# Nanobody design against rat di-N-acetylchitobiase

Di-N-acetylchitobiase (Ctbs) from Rattus norvegicus is a lysosomal enzyme that helps degrade N-linked glycans. The site is a pocket of aromatic and acidic side chains, surrounded by loops. All structures and binding effects described here are predicted, not measured.

Target sequence: EDCPCSEASLCRPIRHHRDFEVFVFDVGQKTWKSYDWSQITTVAVFGKYDSELMCYAHSKGARVVLKGDVALKDIINPTFRASWIAQKVALAKAQHMDGINIDIEQEVDCSSPEYEALTALVRETTEGFHREIEGSQVTFDVAWSPKGIDKRCYNYTGIADACDFLFVMSYDEQSQIWSECIAAANAPYNQTLTGYGDYLRMGISPRKLVMGIPWYGYDYICLNLSKDDVCAIAKVPFRGAPCSDAAGHQVPYRVIMKQVNSSVSGSQWNQDQQAPYYNYKDPTGRLHQVWYDNPRSISLKAAFVKHYGLRGIGMWNANCLDYSDDALAREQTEEMWGALRPRL

Starting nanobody (VHH): QVQLQESGGGLVQPGGSLRLSCAASGFTFSTYAMSWVRQAPGEGREWVSSISYSGGSTYYADSVKGRFTIARDNVKNTLYLLMDSLKSDDTAVYYCAREGRYSHWTPEDYWGQGTQVTVSS

Numbering is sequential along each chain, rather than by an antibody scheme. Initially, the binder's CDR3 loop places His104 in the pocket. Each step modifies the template, meaning the best design so far. Residues belong to the binder unless labelled as the target's.

## Step 1: p.Arg98Lys

Arg98, at the base of CDR3, has no lasting target contact. The replacement is probably disfavored by the calculation, and the template stays. No reliable pose emerges, and the contacts do not explain why this charge-preserving change would matter.

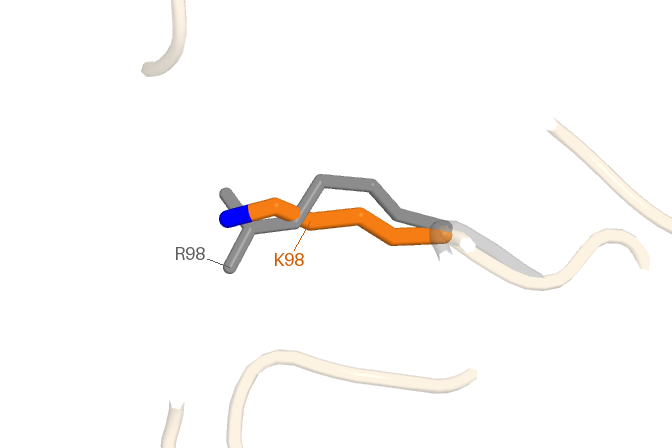
The p.Arg98Lys site, old binder overlaid on the new pose, with the old side chain gray, the new one orange and no target residue (otherwise blue) near enough to show. The close-ups each come from a single predicted structure, whose polar contacts are dashed; the discussion ignores those that don't recur across predictions.

## Step 2: p.Thr31Ser, p.Ala33Tyr, p.Arg98Lys, p.Thr106Ile

In CDR1, Thr31 makes no persistent contact and Ala33 grazes target His249. In CDR3, Arg98 has no regular partner, while Thr106 rests against target Val27 and Trp316.

The predicted effect is probably negative, so the template is kept. The binder's placement is uncertain, and no single replacement can be blamed.

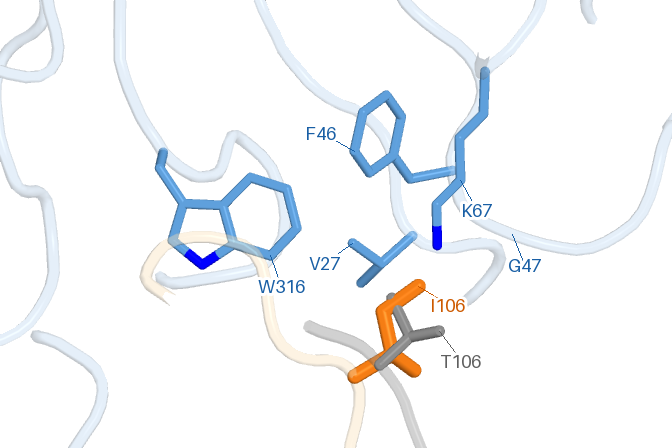
The p.Thr106Ile replacement with target Val27, Phe46, Gly47, Lys67 and Trp316.

## Step 3: p.Ala33Tyr, p.Thr106Ile

This pair enlarges Ala33, near target His249, and removes the hydroxyl of Thr106, beside target Val27 and Trp316. Predicted binding is weaker, and neither replacement is kept. Tyrosine might crowd its neighbours in this template, but there is no dependable pose to support that inference.

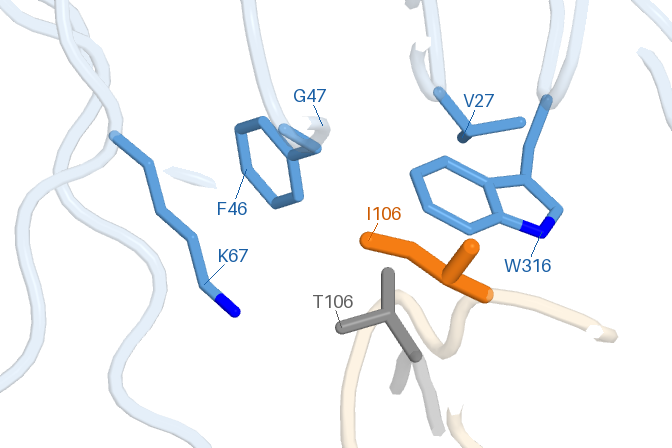
Target Val27, Phe46, Gly47, Lys67 and Trp316 around p.Thr106Ile.

## Step 4: p.Ser103Tyr, p.His104Ile

In CDR3, Ser103 hydrogen-bonds to target Asp172 and lies against target Tyr171. His104 sits among target Phe25, Phe46, Phe167, Met169 and Trp316, and hydrogen-bonds to target Asp103, Asp141 and Tyr171. Both backbones bond to target Glu105.

The pair is predicted to destabilize the complex and is dropped. The new pose is unreliable. Isoleucine cannot reproduce histidine's side-chain hydrogen bonds, and tyrosine may be too large for serine's place, so either could contribute.

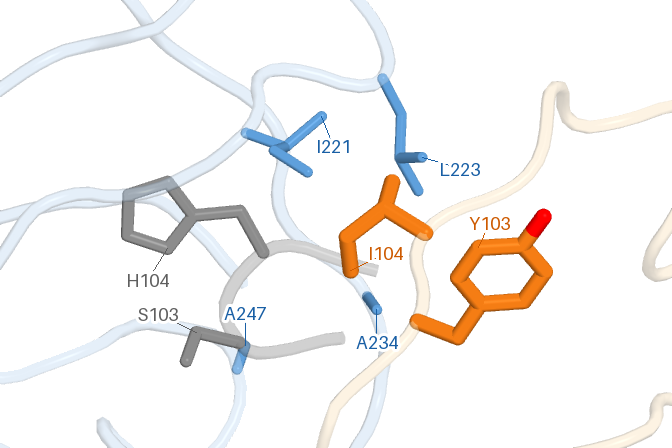
The p.His104Ile and p.Ser103Tyr sites, old binder overlaid on the new pose, with target Ile221, Leu223, Ala234 and Ala247.

## Step 5: p.Thr31Ser, p.Arg98Lys, p.Gly100Ser

Thr31 in CDR1 and Arg98 and Gly100 in CDR3 all lack consistent target contacts. Predicted binding is essentially unchanged, and the template stays. Modest changes at unengaged positions may simply matter little, although the binder cannot be placed with confidence.

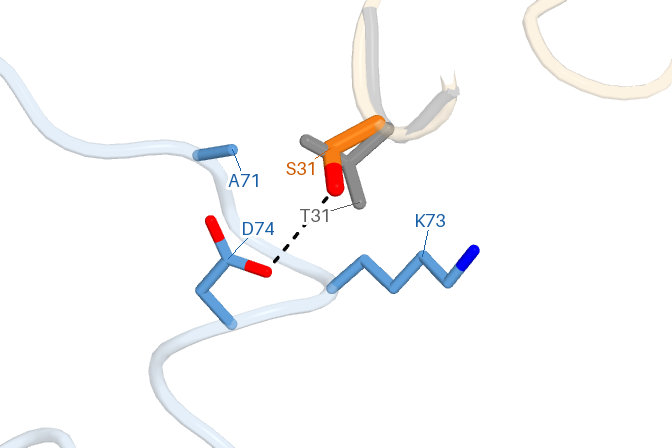
The p.Thr31Ser site, old binder overlaid on the new pose, with target Ala71, Lys73 and Asp74.

## Step 6: p.Ala33Tyr, p.Ser50Tyr, p.Arg98Lys, p.Gly100Val

Ala33 and CDR2 residue Ser50 only brush target His249, while Arg98 and Gly100 have no regular partners. The combination is predicted to stabilize the complex and becomes the template.

The binder shifts. Tyr50 rests on target Pro237 and hydrogen-bonds to its backbone, and Val100 meets target Phe238. Tyr33 and Lys98 make no lasting contact. In the framework, Glu43 gains a salt bridge to target Arg286 and contact with target Thr284, and Trp47 reaches target Val236. Ser103 loses its packing against target Tyr171.

Better coverage of the target's hydrophobic Val236–Phe238 stretch plausibly explains the gain, though no replacement is isolated.

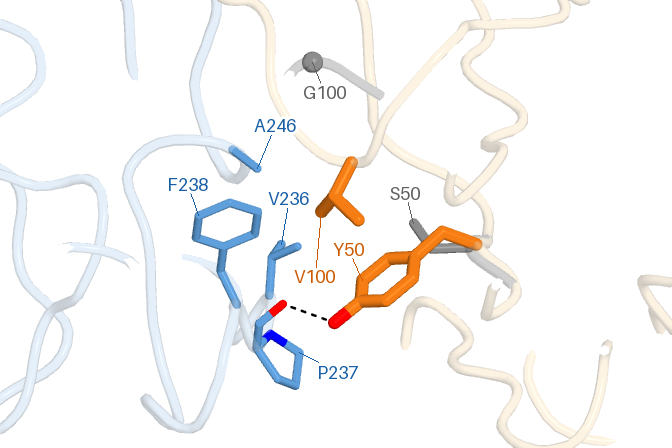
The p.Ser50Tyr and p.Gly100Val sites, old binder overlaid on the new pose, with target Val236, Pro237, Phe238 and Ala246.

## Step 7: p.Val100Phe, p.Arg101Ser, p.Tyr102Ser, p.His104Tyr

Within CDR3, Val100 contacts target Phe238, and Arg101 now forms salt bridges with target Asp150, Asp172 and Asp245. Tyr102 skims target Asp172 and Gln250, and His104 is hydrogen-bonded in the pocket.

Predicted binding is far weaker, so the template stands. No convincing pose results. Losing arginine's charge and forcing a larger ring into the pocket are both plausible causes.

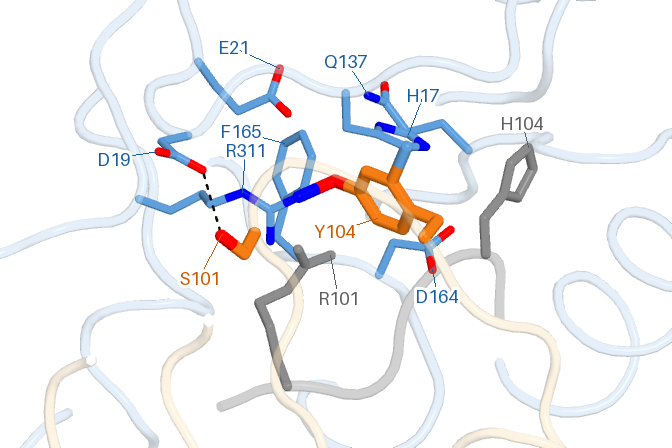
The p.His104Tyr and p.Arg101Ser sites, old binder overlaid on the new pose, with target His17, Asp19, Glu21, Gln137, Asp164, Phe165 and Arg311.

## Step 8: p.Tyr59Leu, p.Glu99Tyr, p.Arg101Leu, p.Thr106Ile, p.Asp109Glu

Tyr59 in CDR2 lies on target Pro237. In CDR3, Glu99 grazes target Arg239, Arg101 pairs with the target's aspartates, Thr106 touches target Val27 and Phe46, and Asp109 forms a salt bridge with target Lys67.

The set is strongly disfavored by the calculation and is discarded. Its geometry is uncertain. Leucine cannot supply Arg101's salt bridges, which may account for part of the loss.

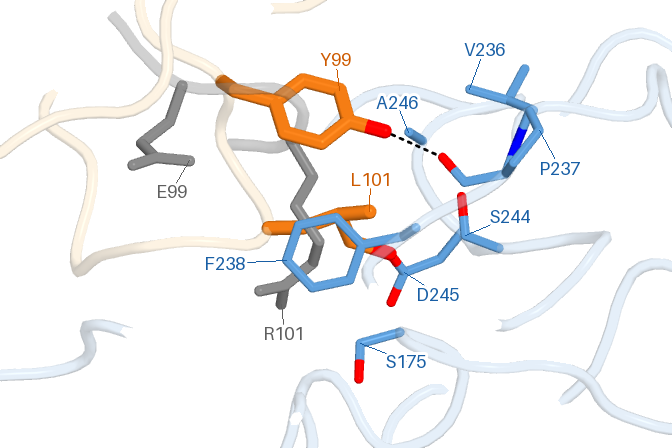
The p.Arg101Leu and p.Glu99Tyr replacements near target Ser175, Pro237, Phe238, Asp245 and Ala246.

## Step 9: p.Thr31Ser, p.Tyr50Phe, p.Tyr53Gly, p.Ser57Asp, p.Thr106Ile

Thr31 now touches target Lys73. In CDR2, Tyr50 bonds to the backbone of target Pro237, Tyr53 bonds to target Glu107, and Ser57 has no regular partner. Thr106 contacts target Val27 and Phe46.

The predicted effect is positive, and all these replacements enter the template.

Ile106 lies against target Val27 and Trp316, and Phe50 stays on target Pro237 without the hydrogen bond. Ser31 makes only glancing contacts, while Gly53 and Asp57 make none that persist. Thr28 gains a hydrogen bond to target Asp74, and Glu43 leaves target Thr284. Isoleucine may suit its nonpolar surroundings, but it also appears in disfavored combinations, so credit belongs to the set.

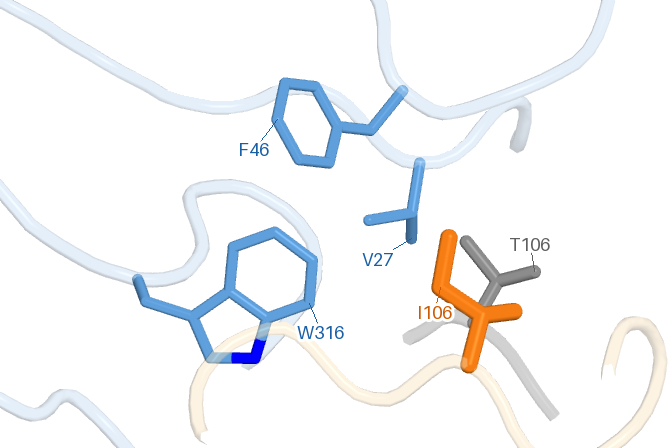
The p.Thr106Ile replacement beside target Val27, Phe46 and Trp316.

## Step 10: p.Tyr102Thr, p.Ile106Leu

In CDR3, Tyr102 leans on target Glu105, and Ile106 on target Val27 and Trp316. The predicted effect is about neutral, and the template is retained.

Thr102 makes only light contact, and Leu106 keeps just target Val27. Phe50 loses its packing on target Pro237, and Arg101 its salt bridge to target Asp172. Meanwhile, Tyr32 gains hydrogen bonds to target Gln106 and the backbone of target Ala71. These gains and losses may cancel.

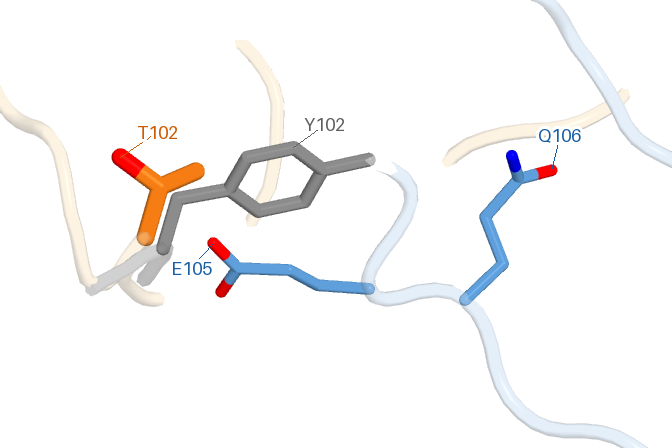
Target Glu105 and Gln106 alongside p.Tyr102Thr.

## Step 11: p.Tyr59Met, p.Ser103Thr

Tyr59 covers target Pro237, while Ser103 bonds to target Asp172 and, through its backbone, target Glu105. The pair is predicted to destabilize the complex greatly and is not carried forward.

No trustworthy pose is found. Threonine keeps a hydroxyl, but its extra methyl may crowd the pocket entrance. Flexible methionine may also cover proline less well than an aromatic ring does.

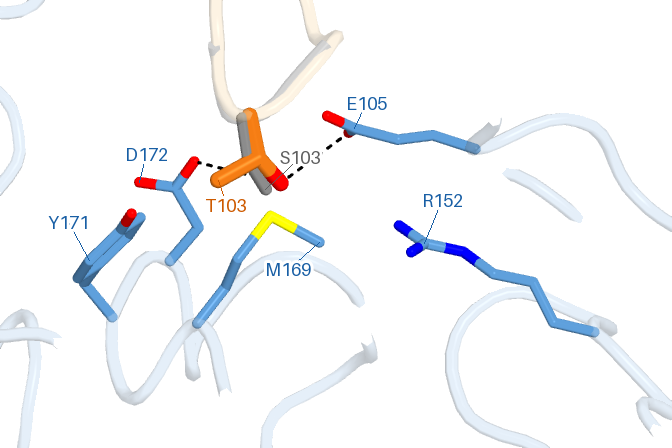
The p.Ser103Thr replacement with target Glu105, Arg152, Met169, Tyr171 and Asp172.

## Step 12: p.Ser35Ala, p.Phe50Tyr

Ser35 in CDR1 has no sustained target contact, and Phe50 sits against target Pro237. Predicted binding is stronger, and this design becomes the template.

Tyr50 recovers the hydrogen bond to the backbone of target Pro237, and Ser103 again packs against target Tyr171. The restored hydroxyl is a likely contributor. Ala35 remains unengaged, but could act through the nanobody's internal packing.

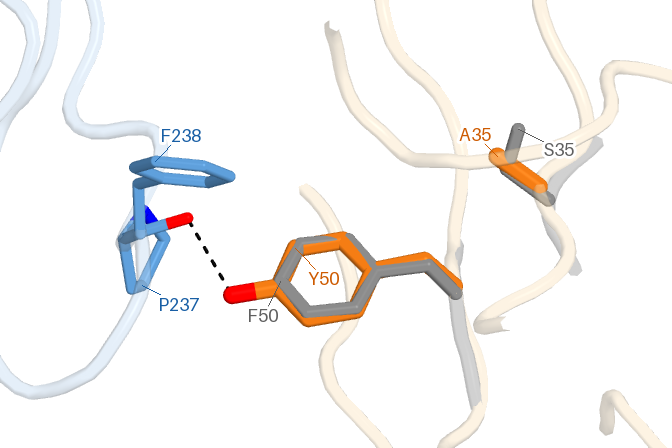
The p.Phe50Tyr and p.Ser35Ala replacements with target Pro237 and Phe238.

## Step 13: p.Ser31Glu, p.Arg101Tyr

Ser31 touches target Lys73, and its backbone bonds to target Gln106. Arg101 forms salt bridges with target Asp172 and Asp245 and lies along target Phe238 and Ala246.

The predicted effect is strongly negative, leaving the template unchanged. The pose is unresolved. As in steps 7 and 8, removing a positive charge from an acidic patch is a plausible cause, though Glu31 may contribute.

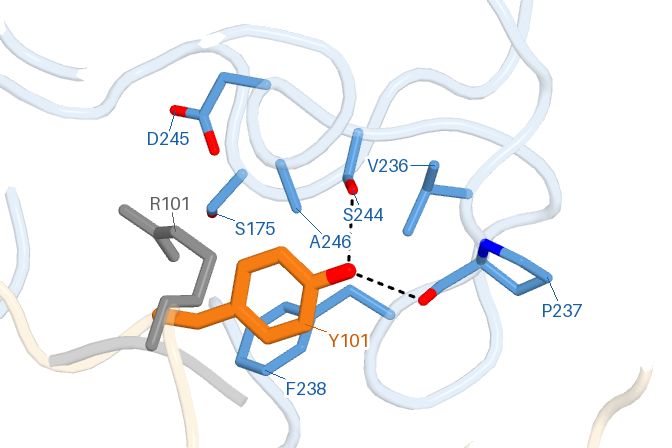
Target Ser175, Pro237, Phe238, Asp245 and Ala246 around p.Arg101Tyr.

## Step 14: p.Ser31Asp, p.Ser103Leu

Ser31 contacts target Lys73 and Gln106, and Ser103 engages target Glu105, Tyr171 and Asp172. The calculation strongly disfavors the pair, and the template stays.

No reliable placement emerges. Leucine lacks serine's hydroxyl and, like tyrosine and threonine, is larger, suggesting limited room at position 103. An acidic residue at position 31 could also be costly.

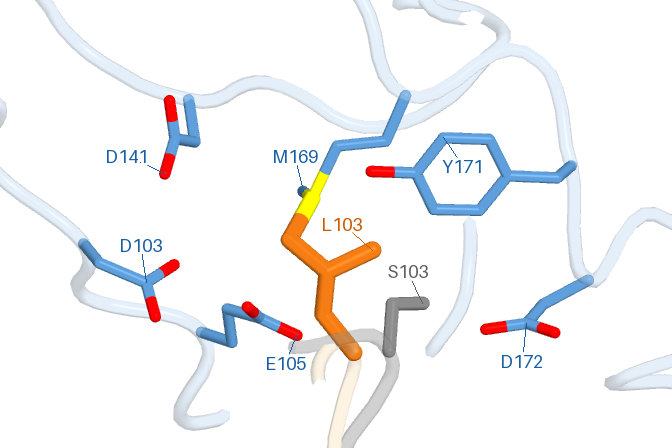
The p.Ser103Leu replacement among target Asp103, Glu105, Asp141, Met169, Tyr171 and Asp172.

## Final design

The best design overall comes from step 12: QVQLQESGGGLVQPGGSLRLSCAASGFTFSSYYMAWVRQAPGEGREWVSYISGSGGDTYYADSVKGRFTIARDNVKNTLYLLMDSLKSDDTAVYYCAKEVRYSHWIPEDYWGQGTQVTVSS

It carries p.Thr31Ser, p.Ala33Tyr, p.Ser35Ala, p.Ser50Tyr, p.Tyr53Gly, p.Ser57Asp, p.Arg98Lys, p.Gly100Val and p.Thr106Ile. Predicted binding is far stronger than at the start, with moderate confidence in the modelled interface.

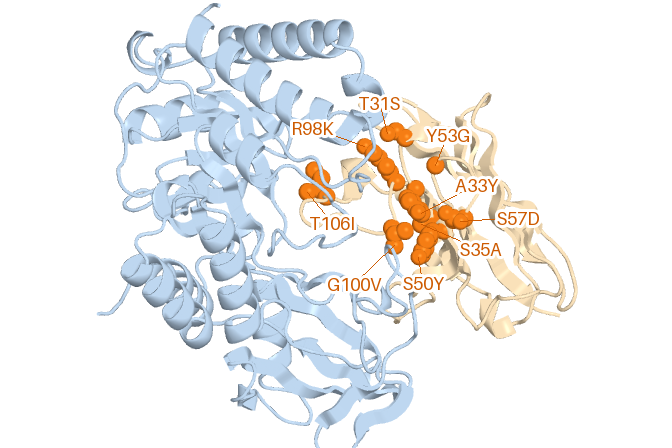
The final complex, with the target pale blue, the binder pale orange and side chains that differ from the start as orange spheres.

## What this target wants from a binder

The predictions favor a CDR3 core with histidine at 104 in the aromatic, acidic pocket, a small serine at 103 bonding to target Asp172, and arginine at 101 pairing with target Asp172 and Asp245. Nearby, Lys98, Glu99 and Asp109 complement the charges of target Asp69, Arg239 and Lys67, respectively.

Around this core, the favored design places aliphatic side chains at 100, against target Phe238, and at 106, against target Val27 and Trp316. Tyr59 packs against target Pro237, and Tyr50 bonds to that proline's backbone. Thr28, Ser31 and Tyr32 add rim contacts, and framework Glu43 pairs with target Arg286.

The predictions argue against replacing His104, enlarging Ser103 or removing Arg101's charge. Acidic residues at 31 and nonaromatic ones at 59 are also suspect, but appear only alongside changes to that core. All these preferences are inferred from combined replacements.